# Design review of a minibinder against a Flavobacteriales GSCFA domain protein

The target is a GSCFA domain-containing protein from Flavobacteriales. Its site is a largely helical surface with neighboring loops, which a 64-residue minibinder meets through two helices and the loop joining them. All structures and binding outcomes here are computer predictions, and none has been measured.

Target sequence: MKFRTEVNLTPSSKKIEITDQVFSIGSCFASEMSNRLSEGQIRCLNNPFGTLFNPFSIANALEKIVHSEYYHEKDLVNHRGYYLSLDHHTSFDGVSETTTLDKINTELANAHLFLKNTSWVIITLGTSFIYEYLPTGQKVANCHKMPNTLFNKRMLSDEEVQTYIKKAIELINQHSLNTVNILFTVSPVRHTKDGMIENQLSKSRLINALHQVVAIYPNAHYLPIYEILMDDLRDYRFYKSDLIHPNEQAIDYIFDKFIKAYCTEDTQKFIIDNQKIISALKHRPIHTEHLDYLKFTENIKQKIKEQQAKVNFKIFSNF

Starting binder: SSRFSSDMTSRELLEALAEILIEKGLYLNNREVIRKYYRLARAVQDGEISPASLADMIEELERQ

Structure prediction before any mutation:
């Protein structure tokens, strides 16, 4: 007797190899997946503009990255003593104009170089809602806690969503030196501030547009992350206490399904072994006999050396 | 023959530099190389460095 319907990923004919670079952009869920890949010592770049939610902001970021459209003083807004970019997440806000621009433009350059050598792109869409900054009319990535009266909120049309998804695909295809596989997901993060009916409408618009667009591009694919959480896991116990974000157990379940479908067996083993090394480093004994501590340290050093021999780039750089 | 000619646009030269950085793996986890790249690219875009000067700088770098 079956008590649940699993949502499975179709094994990909093209698989992520140990030496591949993975670029991720979009909502908070992209960061969760990227973090696990990075712990597995896969070369990843995540959200060079910070977290982005709507299709326009993602396509706009990619356009600036691909075309090296660096930011200048005139592109920043000063609000309550902070310099900020309306194209960026609040994590880029700063009290120094010079330092804020340096951070923004360094991340843009990093993304330009990294994306050029990338074989895998993960794009996580969060919402069809956008905000338009009334003084200029620009669509923004983030309102930066500025007064709501400065913004007009609207839902992107089906045509607008498709247009921005197509633009993102074409920019990536234009830029990379490699054949690229682009994986689109819809974030299972619940935008409860919009209301639950409007959140579902917003997600439905993203899902529908994605299926229509990926059918056109042979290298673009839909990854059913939303469906795994909503139908496979299907329970509030897989959310954090805020009832908005998936919890660690849910993310681990989704990540395991992802690497089984999209990674070679060698890459899967590499990731899993490296995650075990990271876990061991986080749980170092504090009150252990000195000799046991030395044995623990030497065992980990040997394991790192074995993993390092498998690649020509530096891994475990922070240890 | 030089892979960088004085007839190349600033955009073409910057992309050629990007490809050298990628070939040599110099961009990976190296904030200083990335910052130098961005500042050079911005200086070129702002007209502070000519395409000819950029080509000379890239050729000198590649010889190393």

At the start, binder helix 1 lies by target H112, L113 and K116, the loop reaches target R43 and F114, and helix 2 runs along target D102 to N110 and Y70. Each mutant is compared with the parent sequence, the best design up to that point. Edits always refer to the binder.

1. R11K/E15D/G25N. In helix 1, E15 hydrogen-bonds to target H112 and forms a salt bridge with K116, while R11 and the loop's G25 have no stable contact. The edits are predicted to strengthen binding and are carried forward. D15 only grazes target K116, N25 brushes F313, and K11 stays free. Binder Y38 gains a hydrogen bond to target D102, but binder Y27 loses its bonds to target Q21 and N117. These contacts do not explain the gain.

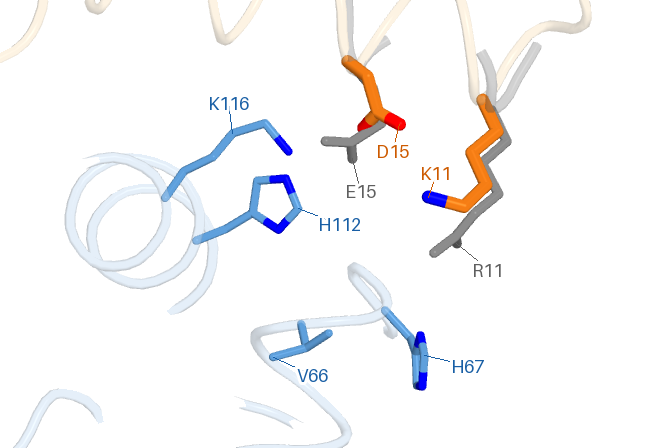
E15D and R11K with target H67, H112 and K116, showing old side chains in gray, new ones in orange and target residues in blue. Here and below, any dashes link polar atoms that lie close in one sampled model; some don't hold up in repeat predictions, and the text doesn't count them.

2. D15N/E19K/Y38D. D15 grazes target K116 and E19 rests on L177. In helix 2, Y38 covers target Y70, D102, N105 and T106. This mutant may well bind far less tightly than the parent sequence. N15 and K19 keep the old contacts, but D38 puts a negative charge beside target D102, whose salt bridge to binder R39 disappears. Repulsion and the missing ring are plausible causes.

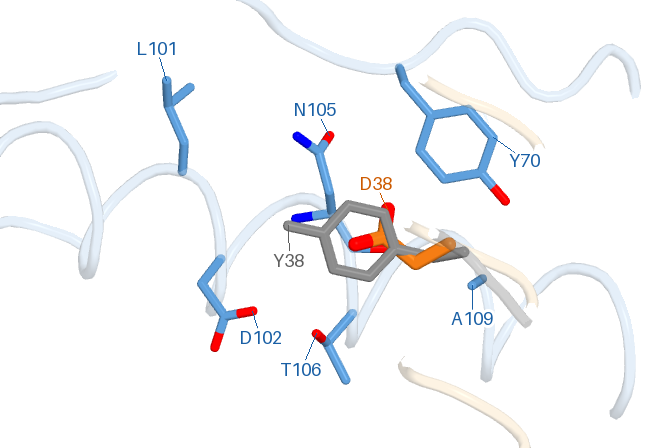
Y38D with target Y70, D102, N105 and T106.

3. A18M/Y37I/R42E/Q45Y. A18 in helix 1 touches target K116. In helix 2, Y37 lies against target L113, R42 meets Y70 and H72, and Q45 hydrogen-bonds to the S68 backbone. Predicted binding is much worse. M18 reaches target H112 and L113, but I37 hardly meets L113, and E42 and Y45 have no lasting partner. The loosening of helix 2 probably outweighs what the methionine adds.

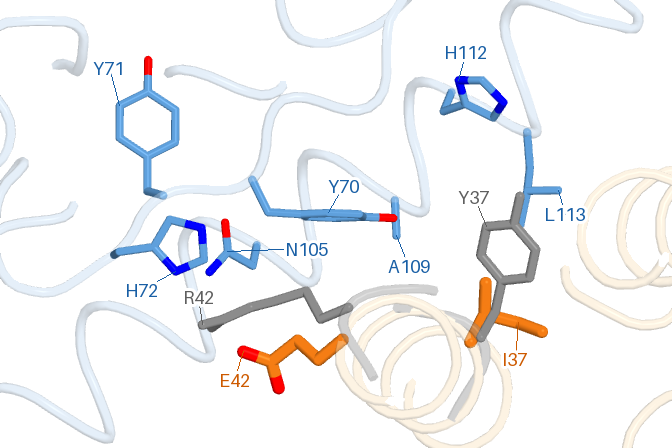
R42E and Y37I with target Y70, H72 and L113.

4. D15A/E19Y/L21W. Along helix 1, D15 grazes target K116, E19 touches L177, and L21 touches L113. Introduced into the parent sequence, these edits produce a large loss in computed binding. Y19 and W21 keep the same partners, A15 has none, and binder Y38 trades target D102 for a hydrogen bond to N105. The contacts give no clear reason for so large a drop.

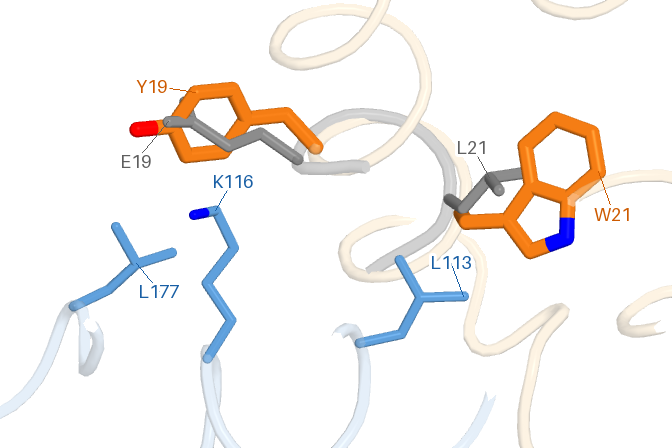
E19Y and L21W with target L113, K116 and L177.

5. L17F/L28I/I34V. L17 in helix 1 has no stable contact, loop residue L28 lies against target R43 and F114, and I34 in helix 2 sits among target T106, A109 and N110. With these edits the binder is expected to bind better, and this mutant becomes the parent sequence. F17 stays free, I28 keeps only R43, and V34 keeps all its partners. Binder N25 now hydrogen-bonds to target R43, and binder Y37 reaches target A109. The smaller valine may let helix 2 settle closer, though its effect is not isolated.

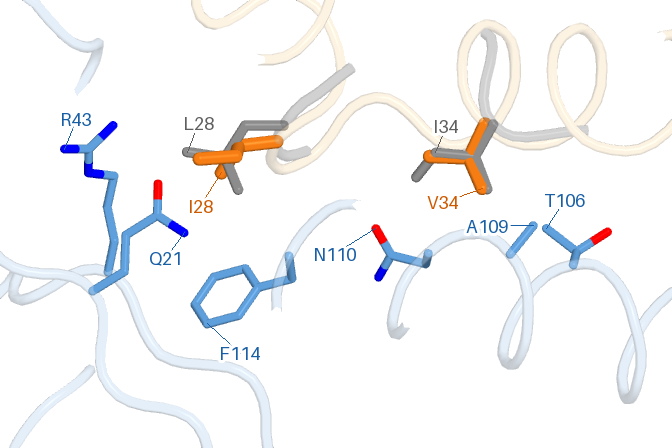
I34V and L28I with target R43, T106, A109, N110 and F114.

6. I22D/N29H/Q45W. I22 in helix 1 contacts target L113, K116 and N117, loop residue N29 brushes S317, and Q45 meets S68 and Y70. Modelled recognition of the target is far poorer. The binder has no reliable placement, so new contacts cannot be read. A short, charged side chain beside target L113 could be costly, but either other edit may be responsible.

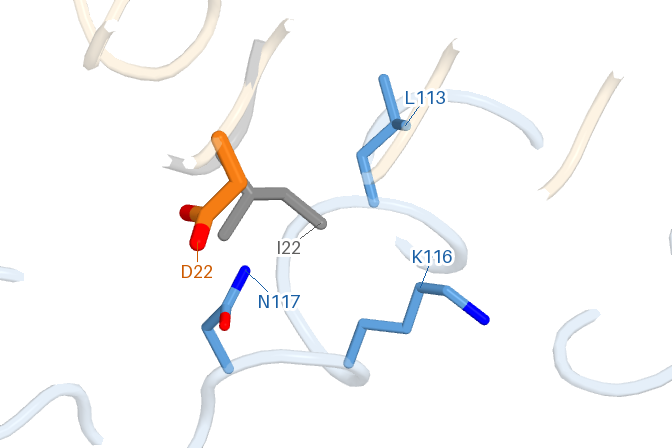
I22D with target L113, K116 and N117.

7. R35K/Y38W/Q45T. In helix 2, R35 forms a salt bridge with target D102, Y38 meets Y70 and hydrogen-bonds to N105, and Q45 meets S68 and Y70. The edits weaken predicted binding. W38 spreads over more of the target and hydrogen-bonds to T106, but K35 leaves D102 for T106, and T45 loses contact. The larger ring apparently does not make up for the lost polar interactions.

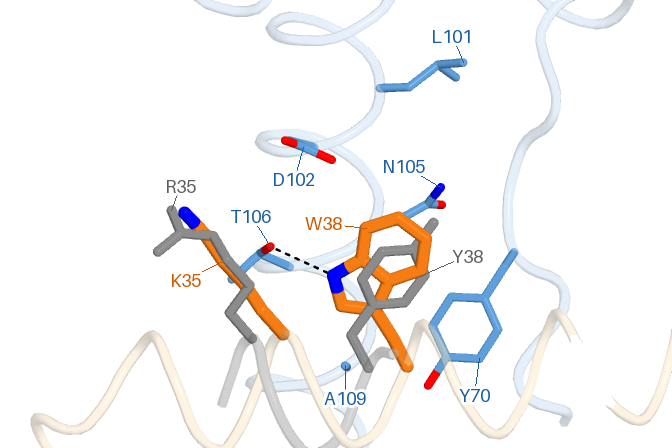
Y38W and R35K with target Y70, D102, N105 and T106.

8. Y27T/R31E/R35T/Y37K. The loop's Y27 lies against target L113 and F114. In helix 2, R31 and R35 pair with target E107 and D102, and Y37 covers A109 and L113. This mutant is likely, by prediction, to bind far less tightly, and no dependable complex emerges. It removes aromatic rings from a nonpolar patch and positive charges from an acidic one, and E31 would probably repel target E107.

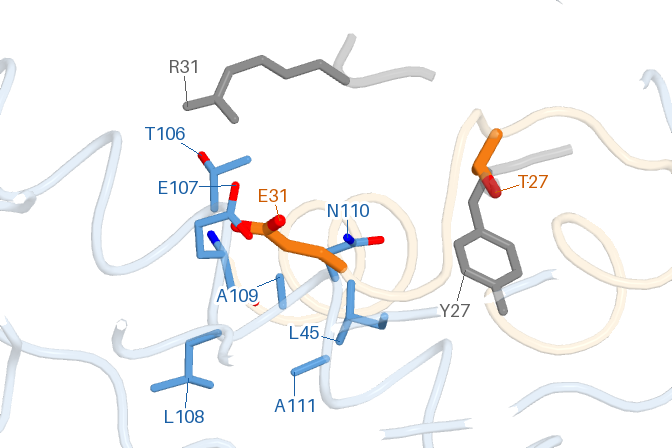
R31E and Y27T near target T106, E107 and N110, with the mutant overlaid on the parent's pose.

9. V34A/Y38I/A41V. Along helix 2, V34 touches target T106, A109 and N110, Y38 meets Y70 and N105, and A41 touches Y70. The mutant is predicted to bind much worse. A34 no longer reaches target T106, I38 touches N105 without a hydrogen bond, and V41 only skims S68 and Y70. Alanine may underfill its space, and isoleucine may be a poor substitute for a flat ring.

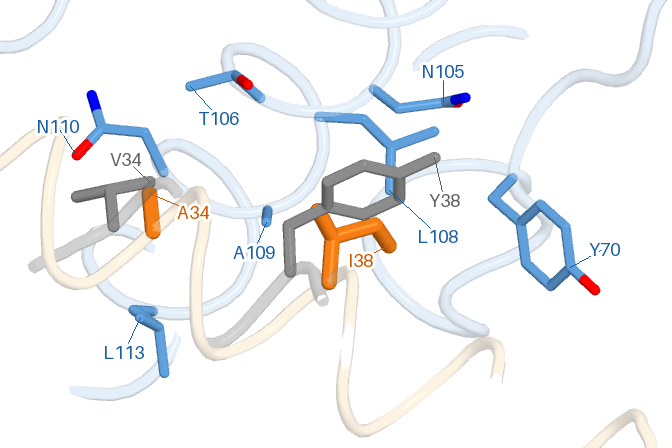
Y38I and V34A with target Y70, N105, T106, A109 and N110.

10. I28N/V34L/Q45S. I28 rests on target R43, V34 sits among T106, A109 and N110, and Q45 meets S68 and Y70. Together the edits produce a loss in modelled binding. L34 keeps the same neighbors, but N28 and S45 make no stable contact, and binder N25 loses its hydrogen bond to target R43. The likely cost is a looser hold at both the loop and the far end of helix 2.

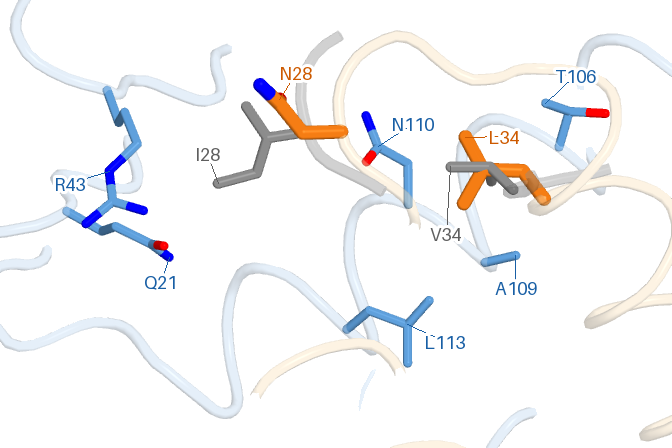
V34L and I28N with target R43, T106, A109 and N110.

11. A18S/Y38F/A41G. A18 grazes target L113, Y38 meets Y70 and hydrogen-bonds to N105, and A41 touches Y70. With these edits the binder is expected to bind about equally well, and the parent sequence stays. S18 hydrogen-bonds to target K116, G41 just brushes Y70, and F38 still lies against Y70 and N105 without the hydrogen bond. The ring at 38 seems to matter more than its hydroxyl, although S18 could be compensating.

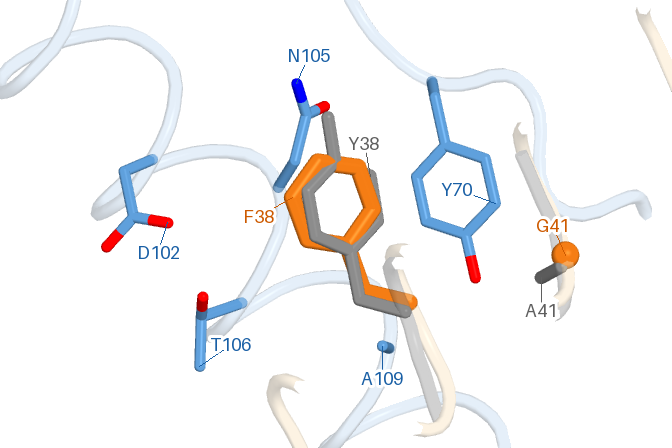
Y38F and A41G with target Y70, D102 and N105.

12. I22Y/N29F/V34Y. I22 contacts target L113, K116 and N117, N29 brushes S317, and V34 sits among T106, A109 and N110. Predicted recognition is far poorer, and the binder's position becomes uncertain. Every edit adds a large ring. Crowding is especially plausible at 34, where a compact side chain already meets the target helix.

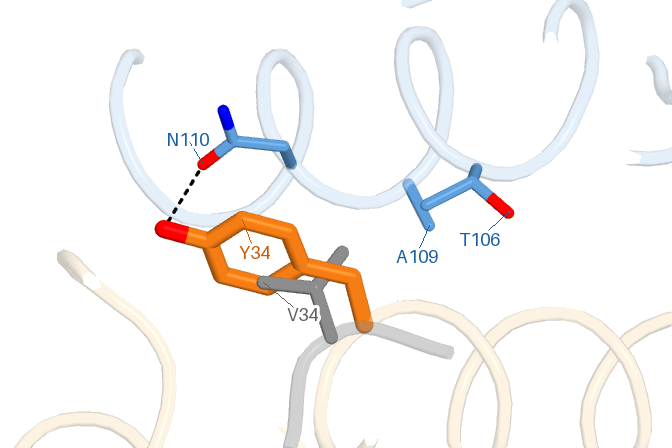
V34Y with target T106, A109 and N110.

13. L21M/Y27T/Y38P. L21 grazes target L113, Y27 lies against L113 and F114, and Y38 meets Y70 and N105. The edits greatly weaken predicted binding and leave no trustworthy binding mode. Both tyrosine rings are gone, and proline, which lacks a backbone NH, probably distorts helix 2.

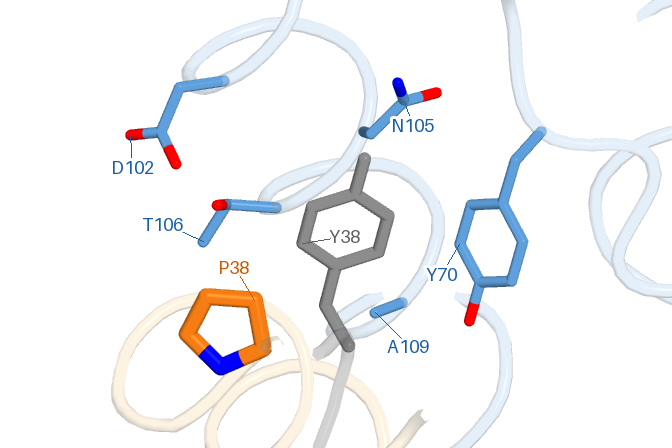
Y38P near target Y70, D102 and N105, with the mutant overlaid on the parent's pose.

14. S6A/L14G/I22R/Y27F. S6, in the N-terminal loop, and L14, in helix 1, have no stable contact. I22 contacts target L113, K116 and N117, and Y27 lies against L113 and F114. This mutant may well bind more tightly, by prediction, and its edits are kept. The binder shifts on the target. R22 hydrogen-bonds to target N117 and N178 and lies along L177, while F27 sits against target Q21, R43 and F114. A6 stays free and G14 skims target H112 and L113. Binder S10 and K11 reach target Y70 and H67, as binder N25, I28 and A41 lose contacts. Arginine's reach to the asparagines may help, and glycine may make room for the shift, but no edit is isolated.

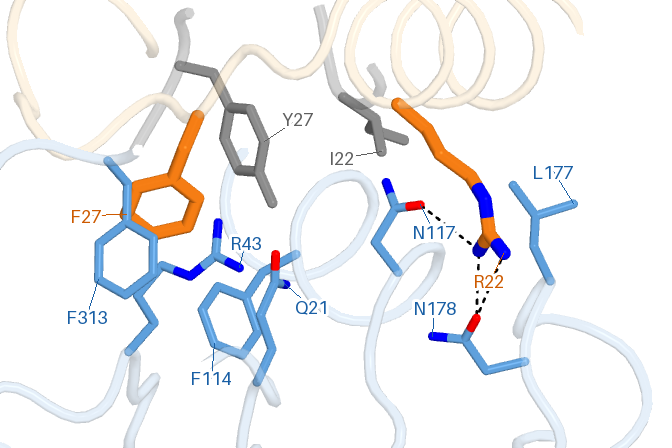
I22R and Y27F with target Q21, R43, F114, N117, L177 and N178.

The best design is mutant 14, which carries S6A/R11K/L14G/E15D/L17F/I22R/G25N/Y27F/L28I/I34V. It is predicted to bind far better than the starting binder, and its interface is modelled with confidence.

Final binder: SSRFSADMTSKELGDAFAEILREKNLFINNREVVRKYYRLARAVQDGEISPASLADMIEELERQ

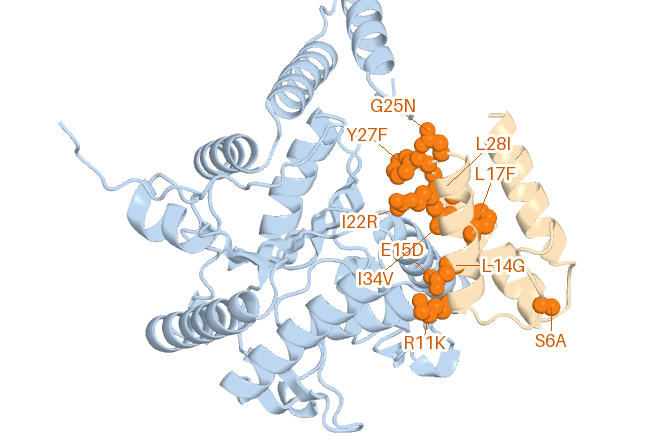
The final complex, with the target in pale blue, the binder in pale orange and side chains that differ from the start as orange spheres.

Because edits always come in groups, the preferences at each position are inferences. On binder helix 2, the predictions favor arginines at 31, 35 and 39 facing target E107 and D102, and a compact valine at 34 against target T106, A109 and N110. They favor tyrosine at 37 over target A109 and L113, and tyrosine or perhaps phenylalanine at 38 against target Y70 and N105.

On binder helix 1 and the loop, they favor an acid at 15 by target H112 and K116, with F17 and a small residue at 18 against target L113. Arginine suits 22, where it reaches target N117 and N178, and an aromatic ring suits 27, beside target F114.

The predictions argue against acids facing target D102 or E107, a ring at binder position 34, proline within helix 2, and losing the rings at 27, 37 or 38. Every mutant replacing binder N29 or Q45 also fares worse, though Q45 makes no stable contact in the final complex.